The target is the 50S ribosomal protein L3 N(5)-glutamine methyltransferase from Pseudomonadota, an enzyme that methylates a glutamine in a ribosomal protein. The site is a helical surface bordered by loops, where exposed hydrophobic side chains lie among charged ones.

Target sequence: MELGGRRSMASGSGGERWRSRNTGVSDTVAGLIDSCARRLARSGAYFGHGTGNARDEAAALVFHVMGLDHADALRAYTREVPQAERAQIEAMLEARVSSRRPLPYLTGEAWFAGLPFYVDERVLIPRSPFAELIAHRFEPWLDPAGVRRILEIGTGSGCIAVALARAFPDSRVIATDISTDALAVAARNVERHGLRDRVELVQADLFAGLEGLFDLIVTNPPYVPEEDLRTFPPEYGHEPRLALVSGTDGMETPARILHHSARFLTPKGWLALEVGAGIGVLEARFPTVPFLWPDLLNGGEGIALVSAADLRASLPANEH

The starting design is a 64-residue minibinder: MSFFQLFAILKYLEENGIELTEKEIYEIYKKLEEEFGYNIDENDEELIKKLEEKIKEEVEKLQQ

The two are predicted to dock like this:
């Protein structure tokens, strides 16, 4: 995994060995991670916004306060944490537990596809399984050499757009969102990653006002049914409702995307659409569409792939 | 990175009094990440058992 920094990796060649004897001391990085993880676990906090468990979240919290990269983990693990940083760790942990705000909103940072992004409550926290597909450039379904124009619908923080631009260095990415607040966050992230020349941010309701054809359309739209949000852990209440909910069955926005995508795809183009747990609902609503559902190692589900040809054959235009 | 998996390696080393280099530890970590991904469900007992067995196997290879 790459952390986006230019730090040289420490190499333990020869006779030096990592010392393990200090891992239980409460004022070391390791000790604070352990105590923070226990408090997070006991608090009833939900882990689904960039970390999957209490220990990974505790590590993210401690490393953030200490200004440490993931590459520093072994060298930092046994280090004593200065009193000022211990106080900051305690304050952030208390804020996390008492407010149930997802940790990335407290740190202002989330990780996606091995890259850091600024986030706040204007955007959904990056966590899409698209990261794995992007890492492999959508092979074997897509020929990466043929991908020159990419559209992302509903870019939020811009994390998918940035990851796409990096995975397809000869491409241009158009990234849209209906929310200007979201696009302000995305602009910050596009600038952070040096991609202003290759990622264009556009305010749009889905495809409205867009022209031309794309080799790849990627979208993580809202797909949560309205009733289901009510049962979600408190952490979800801090994310923008517009980014989560799509009608009574969750498929209003996905359906609009499906019905309009073919006219924006090149003949060899592909649509990649995330619907999460909505696989069954999507298939029930579109039984003639031959969705492909990649299996993903790192968790997450519900990304449908459909070729332009299959979309046109199975959802002919109603323009008569 | 999965800190859960990295710390599981370190816990095993500490409990068994084993010292490895940073390079050796990261080599084990990469093998865990390749086999298990980085989103570890800490409540999946079968997964955790497989993870622990894999750590033991890889450490023992390096002790040869």
């Amino acid at each position: 995994m790459e952390l986006g920094g230019r730090r040289s990796m420490a190499s333990g060649s020869g006779g030096e060995r990592w010392r393990s004897r200090n891992t239980g001391v409460s004022d070391t990085v390791a000790g604070l991670i352990d105590s923070c993880a226990r408090r997070l676990a006991r608090s009833g906090a939900y882990f689904g916004h960039g970390t999957g468990n209490a220990r990974d979240e505790a590590a993210a919290l401690v490393f953030h306060v200490m200004g440490l990269d993931h590459a520093d983990a072994l060298r930092a693990y046994t280090r004593e944490v200065p009193q000022a940083e211990r106080a900051q760790i305690e304050a952030m942990l208390e804020a996390r537990v008492s407010s149930r705000r997802p940790l990335p909103y407290l740190t202002g940072e989330a990780w996606f596809a091995g890259l850091p992004f600024y986030v706040d409550e204007r955007v959904l926290i990056p966590r899409s399984p698209f990261a794995e597909l992007i890492a492999h450039r959508f092979e074997p379904w897509l020929d990466p050499a043929g991908v020159r124009r990419i559209l992302e619908i509903g870019t939020g923080s811009g994390c998918i757009a940035v990851a796409l631009a990096r995975a397809f260095p000869d491409s241009r990415v158009i990234a849209t969102d209906i929310s200007t607040d979201a696009l302000a966050v995305a602009a910050r992230n596009v600038e952070r990653h040096g991609l202003r020349d290759r990622v264009e941010l556009v305010q749009a309701d889905l495809f409205a006002g867009l022209e031309g054809l794309f080799d790849l359309i990627v979208t993580n739209p809202p797909y949560v049914p309205e009733e289901d949000l009510r049962t979600f852990p408190p952490e979800y209440g801090h994310e923008p409702r517009l980014a989560l909910v799509s009608g009574t069955d969750g498929m209003e926005t996905p359906a609009r995307i499906l019905h309009h995508s073919a006219r924006f795809l090149t003949p060899k183009g592909w649509l990649a659409l995330e619907v999460g747990a909505g696989i069954g609902v999507l298939e029930a609503r579109f039984p003639t569409v031959p969705f492909l559902w990649p299996d993903l190692l790192n968790g997450g589900e519900g990304i449908a792939l459909v070729s332009a040809a299959d979309l046109r054959a199975s959802l002919p235009a109603n323009e008569h | 990175m999965s800190f859960f998996q990295l710390f599981a390696i370190l816990k095993y080393l500490e409990e068994n009094g084993i010292e490895l280099t940073e390079k050796e530890i990261y080599e084990i970590y990469k093998k865990l990440e390749e086999e298990f991904g980085y989103n570890i469900d800490e409540n999946d007992e079968e997964l955790i058992k497989k993870l622990e067995e894999k750590i033991k196997e890889e450490v023992e290879k390096l002790q040869q």

All structures and binding outcomes described here are computational estimates, and none has been measured.

The binder's first helix lays Phe3 against target Ala59, Phe63 and His70, and Phe4 against target Asn53 and Arg55. Binder Leu6, Leu10, Ile25 and Tyr26 gather around target Leu74, while binder loops reach target Trp18, Asn53 and Asn298. Each mutant is made from the working design, the best so far, and compared with it. Mutations always refer to the binder.

The first mutant changes Ile25 to Leu and Tyr26 to Asp, and the predicted effect is strongly negative. Both positions are in the second helix, where they cover target Leu74, with Ile25 also touching target Trp18. The mutant cannot be placed reliably, so its contacts are unknown. Replacing an aromatic ring with a charge beside a hydrophobic patch is a plausible cause, though the leucine may contribute.

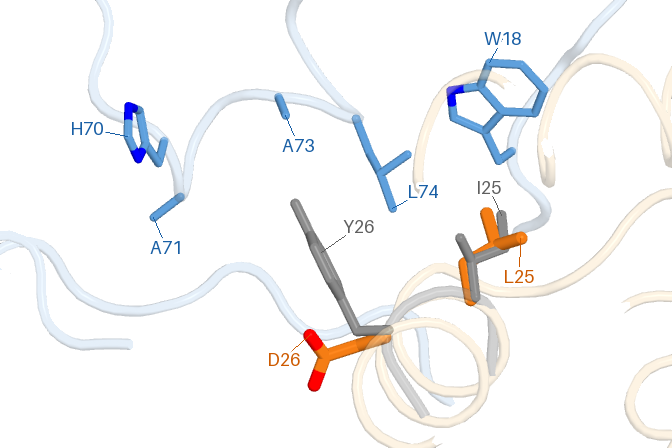
Tyr26 to Asp and Ile25 to Leu, overlaid on the earlier pose near target Trp18 and Leu74, with old side chains gray, new ones orange and target residues blue. Each close-up shows one of several predicted models, with close polar atoms joined by dashes; only those that persist from model to model count as bonds in the text.

Changing Glu22 to Met and Ile40 to Leu has a negative predicted effect. Glu22, in the second helix, forms a salt bridge with target Arg75. Methionine adds contacts with target Glu16 and Trp18 but cannot pair with the charge. In the loop, Leu40 loses the backbone hydrogen bond that Ile40 makes to target Asn53. Either polar loss could outweigh the added packing.

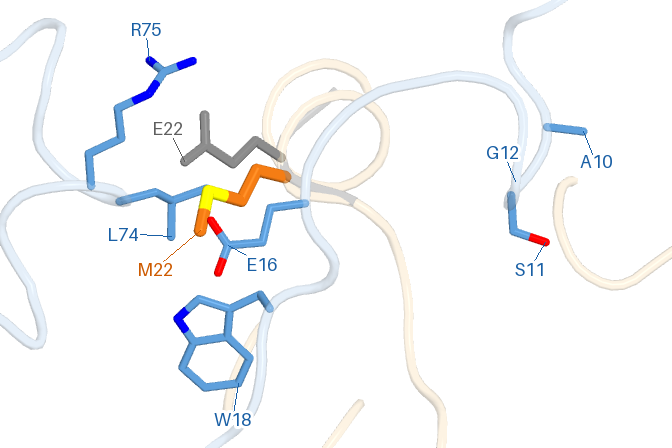
Glu22 to Met, with target Glu16, Trp18, Leu74 and Arg75.

With Glu33 to Asp and Glu42 to Arg, the predicted effect is sharply negative. Glu33 only grazes target Leu297, and Glu42 rests against target Asn53. No dependable bound structure emerges. An arginine at position 42 might be repelled by nearby target Arg55, but the two mutations cannot be separated.

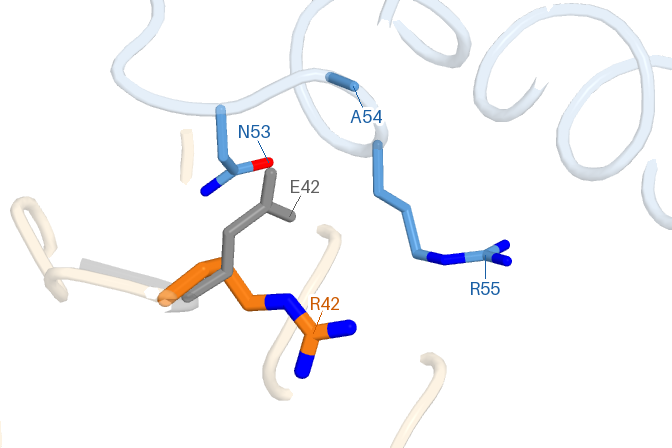
Glu42 to Arg, overlaid on the earlier pose near target Asn53 and Arg55.

Next come Phe4 to Glu and Glu33 to Phe, whose predicted effect is negative. The binding arrangement is again uncertain. Phe4 lies against target Asn53 and Arg55 while its backbone hydrogen-bonds to target Asp56. Glutamate removes the ring and may bring like charges together, and Phe33 removes an acid from the interface's edge.

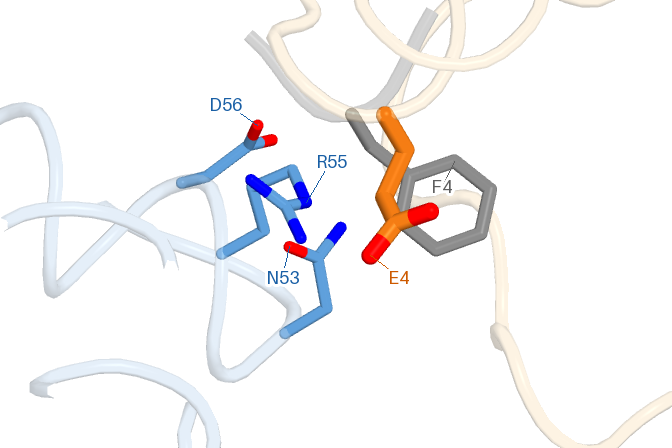
Phe4 to Glu, with target Asn53, Arg55 and Asp56.

For Phe3 to Asp with Leu10 to Phe, the prediction is negative. The model settles on no trustworthy placement. Aspartate seems a poor substitute for a ring nestled against target Ala59, Phe63 and His70. Phenylalanine could also crowd the space Leu10 occupies among target Trp18, Leu74 and Tyr77.

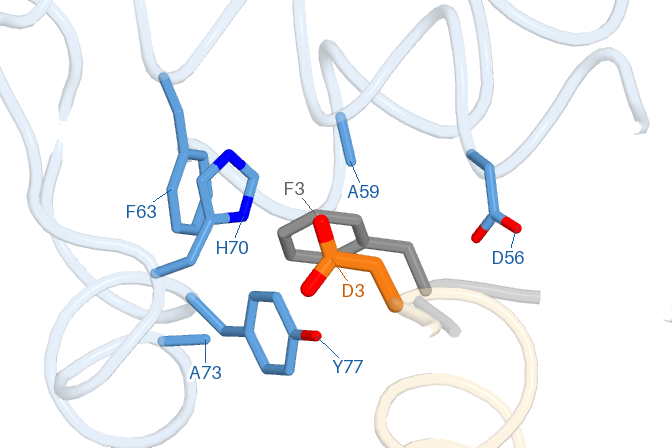
Phe3 to Asp, with target Asp56, Ala59, Phe63 and His70.

Glu35 to Lys together with Asn39 to Gln is predicted to be neutral. Position 35 only brushes target Leu297 with either charge. Gln39 loses the hydrogen bond from Asn39 to the backbone of target Asn298, while binder Glu19 gains a salt bridge with target Arg19, so the changes may offset each other. The working design is still the starting sequence.

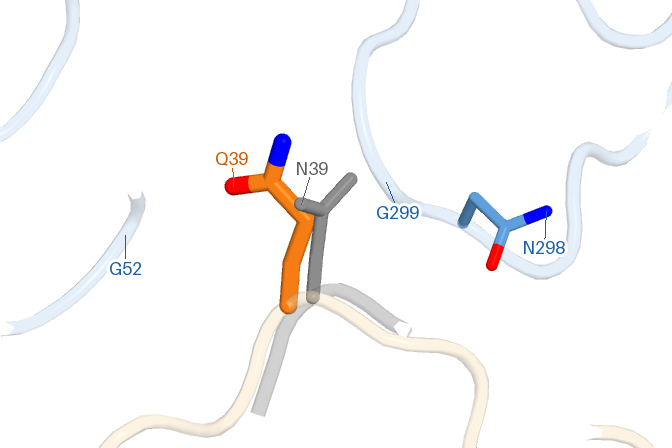
Asn39 to Gln, with target Gly52 and Asn298.

Lys30 to Asp, on its own, has a positive predicted effect. In the second helix, lysine has no consistent target contact, and aspartate only skims target Met9 and Ala10. Binder Glu19 also gains a salt bridge with target Arg19. These contacts explain little, but the target's N-terminal stretch is rich in arginine and may prefer an acidic neighbor. Asp30 enters the working design.

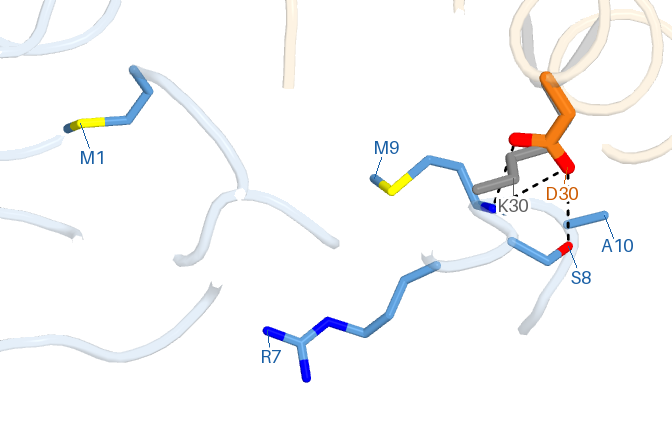
Lys30 to Asp, with target Arg7, Met9 and Ala10.

When Phe3 to Tyr is paired with Leu10 to Met, the predicted effect is negative. Tyr3 keeps the contacts of the phenylalanine and adds target Ala73. Met10 touches the same target residues as leucine: Trp18, Leu74 and Tyr77. The contacts do not account for the decline, although flexible methionine may fit less snugly than branched leucine.

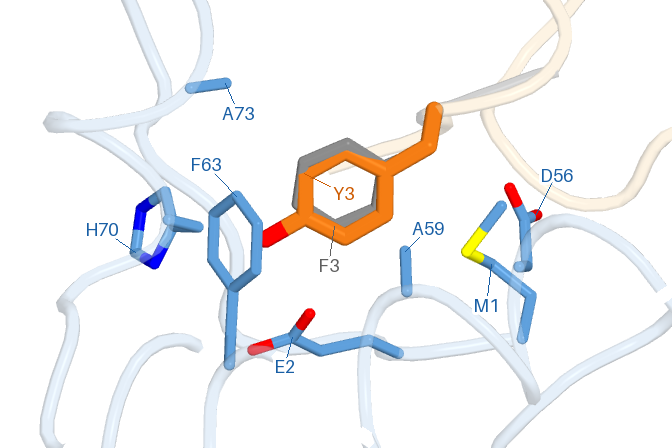
Phe3 to Tyr, with target Ala59, Phe63, His70 and Ala73.

Combining Leu10 to Met with Leu20 to Asn gives a negative prediction. Here Met10 loses target Trp18. The loop residue Leu20 pairs its backbone with that same tryptophan, whereas Asn20 has no lasting contact. Binder Tyr29 also loses its packing against target Met9. Both mutated positions thus let go of target Trp18, which may explain the result.

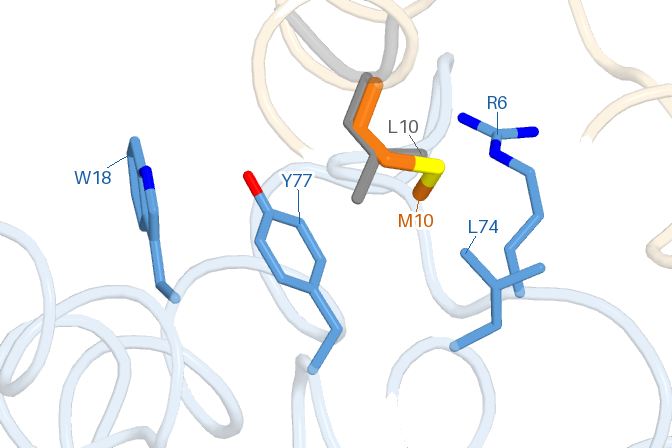
Leu10 to Met, with target Trp18, Leu74 and Tyr77.

Phe3 to Tyr alone leaves predicted binding essentially unchanged. The ring keeps its partners and adds target Leu3, while binder Tyr29 loses contact with target Met9. Since tyrosine is tolerated here, Met10 is the likelier liability in their earlier pairing. The working design keeps Phe3.

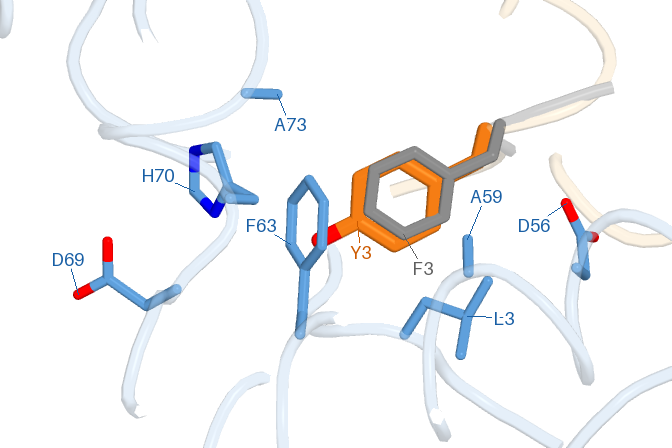
Phe3 to Tyr, with target Leu3, Ala59, Phe63 and His70.

The predicted effect of Phe7 to Ile with Glu33 to Phe is negative. In the first helix, Phe7 spans target Ile33, Arg55 and Tyr77, but isoleucine reaches only the latter two. Binder Lys11 now lies close to target Arg55, an unfavorable meeting of positive charges. Phe33 also gives up the light contact between Glu33 and target Arg6 and Arg7. Electrostatics may matter here as much as packing.

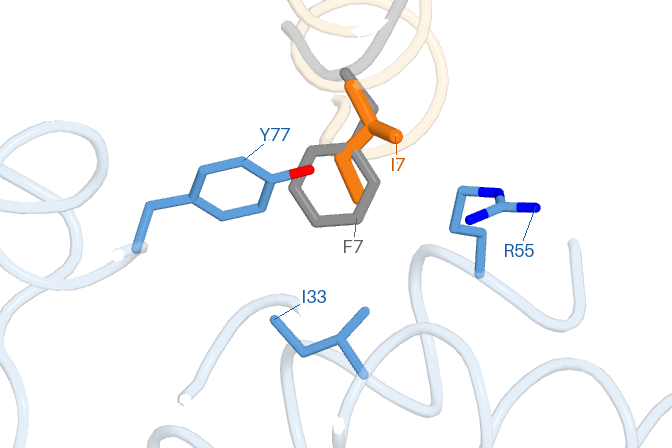
Phe7 to Ile, with target Ile33, Arg55 and Tyr77.

Glu35 to Ala and Ile40 to His together yield a negative predicted effect. Position 35 remains peripheral. His40, like Leu40 before it, loses the backbone hydrogen bond to target Asn53, and a new bond from binder Glu14 to target Ser20 apparently fails to compensate. Isoleucine's branching close to the backbone may help shape this loop, though neither replacement is tested alone.

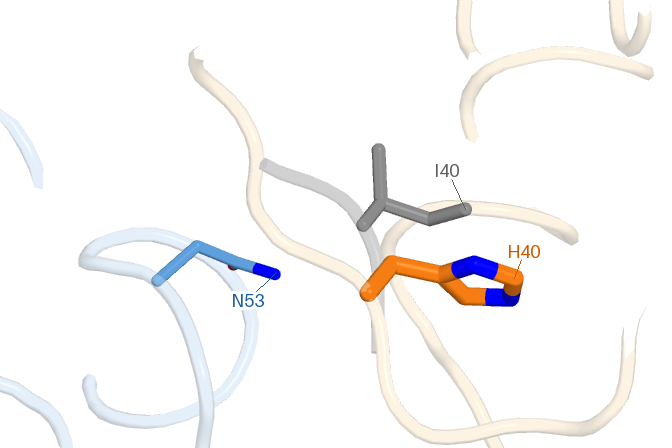
Ile40 to His, with target Asn53.

For the single mutation Leu20 to Asp, the predicted effect is negative. The backbone pairing with target Trp18 fades to a glancing contact, and neighboring binder Glu19 loses its salt bridge with target Arg19. Asparagine at position 20 also loses the backbone pairing, suggesting that a hydrophobic side chain holds the loop in position. A side chain can matter even when the backbone makes the bond.

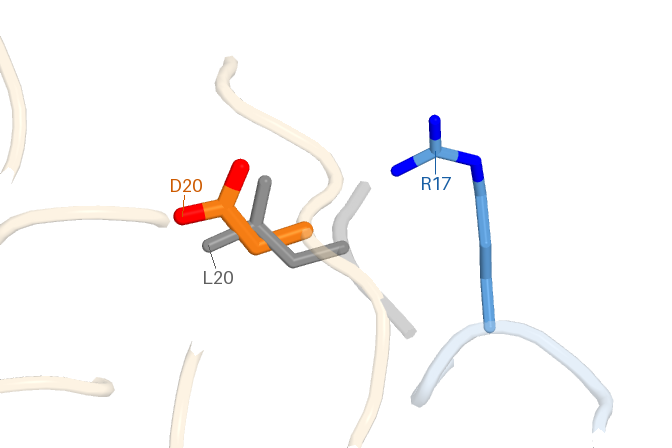
Leu20 to Asp, with target Arg17.

Introducing Phe4 to Tyr and Phe7 to Asp produces a positive predicted effect. Tyr4 preserves the contact with target Asn53 and the backbone bond to target Asp56. Asp7 gives up packing against target Ile33 and Tyr77 but forms a salt bridge with target Arg55, while binder Phe3 and Leu6 now reach target Tyr77. Unlike isoleucine, aspartate offers the arginine a complementary charge. That is a plausible source of the gain, although neither mutation is isolated. Both are carried forward.

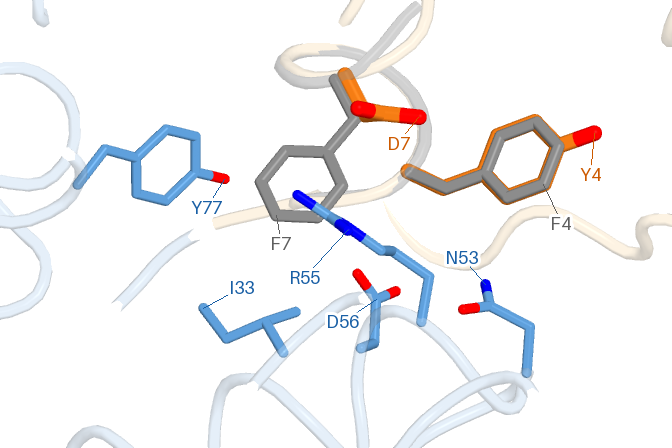
Phe7 to Asp and Phe4 to Tyr, with target Asn53, Arg55, Asp56 and Tyr77.

With Phe3 to Tyr and Tyr29 to Leu, the predicted effect is positive. Tyr3 keeps the ring's packing, adds target Leu3 and hydrogen-bonds to target His70. In the second helix, Tyr29 lies against target Met9, whereas Leu29 meets target Arg7. Binder Met1 and Tyr26 also reach that arginine, and binder Met1 pairs its backbone with target Leu3. The smaller leucine may let the target's N-terminal stretch settle closer. Tyr3 alone was neutral in an earlier background, so the gain could come from Leu29 or from the combination. Both are kept.

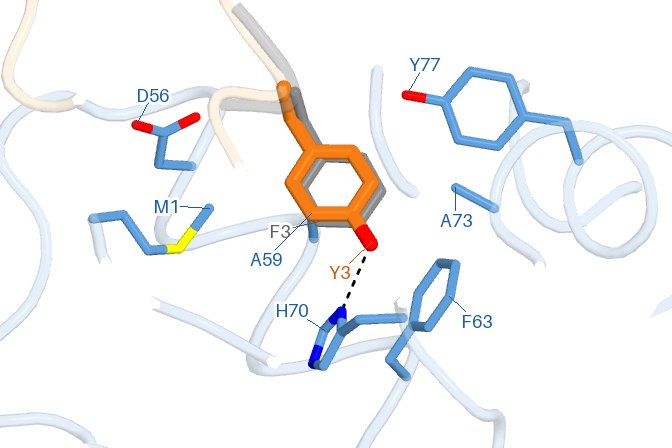
Phe3 to Tyr, with target Phe63, His70, Ala73 and Tyr77.

This last mutant is the best design overall. It carries Phe3 to Tyr, Phe4 to Tyr, Phe7 to Asp, Tyr29 to Leu and Lys30 to Asp. Its predicted binding is far better than at the start, and its interface is modelled with confidence.

Final sequence: MSYYQLDAILKYLEENGIELTEKEIYEILDKLEEEFGYNIDENDEELIKKLEEKIKEEVEKLQQ

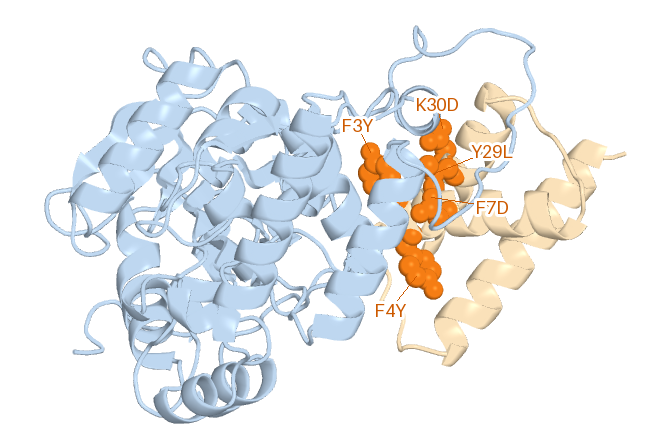
The whole final complex, with the target pale blue, the binder pale orange and side chains that differ from the start as orange spheres.

The predictions favor a hydrophobic center with acids placed beside the target's arginines. Binder position 3 suits an aromatic ring against target Ala59, Phe63 and His70, and position 4 suits another beside target Asn53 and Arg55. Binder Leu6, Leu10, Ile25 and Tyr26 cover the patch formed by target Trp18, Leu74 and Tyr77. Around this center, binder Asp7 pairs with target Arg55, while binder Asp30 and Glu33 form salt bridges with target Arg7, next to binder Leu29. In the binder's loops, Leu20 and Ile40 appear to support backbone bonds to target Trp18 and Asn53.

The clearest thing to avoid is a small polar residue at binder position 20. Evidence from paired mutations also argues against acids at 3, 4 and 26, methionine or phenylalanine at 10, replacing Ile40, and giving up the glutamates at 22, 33 and 42.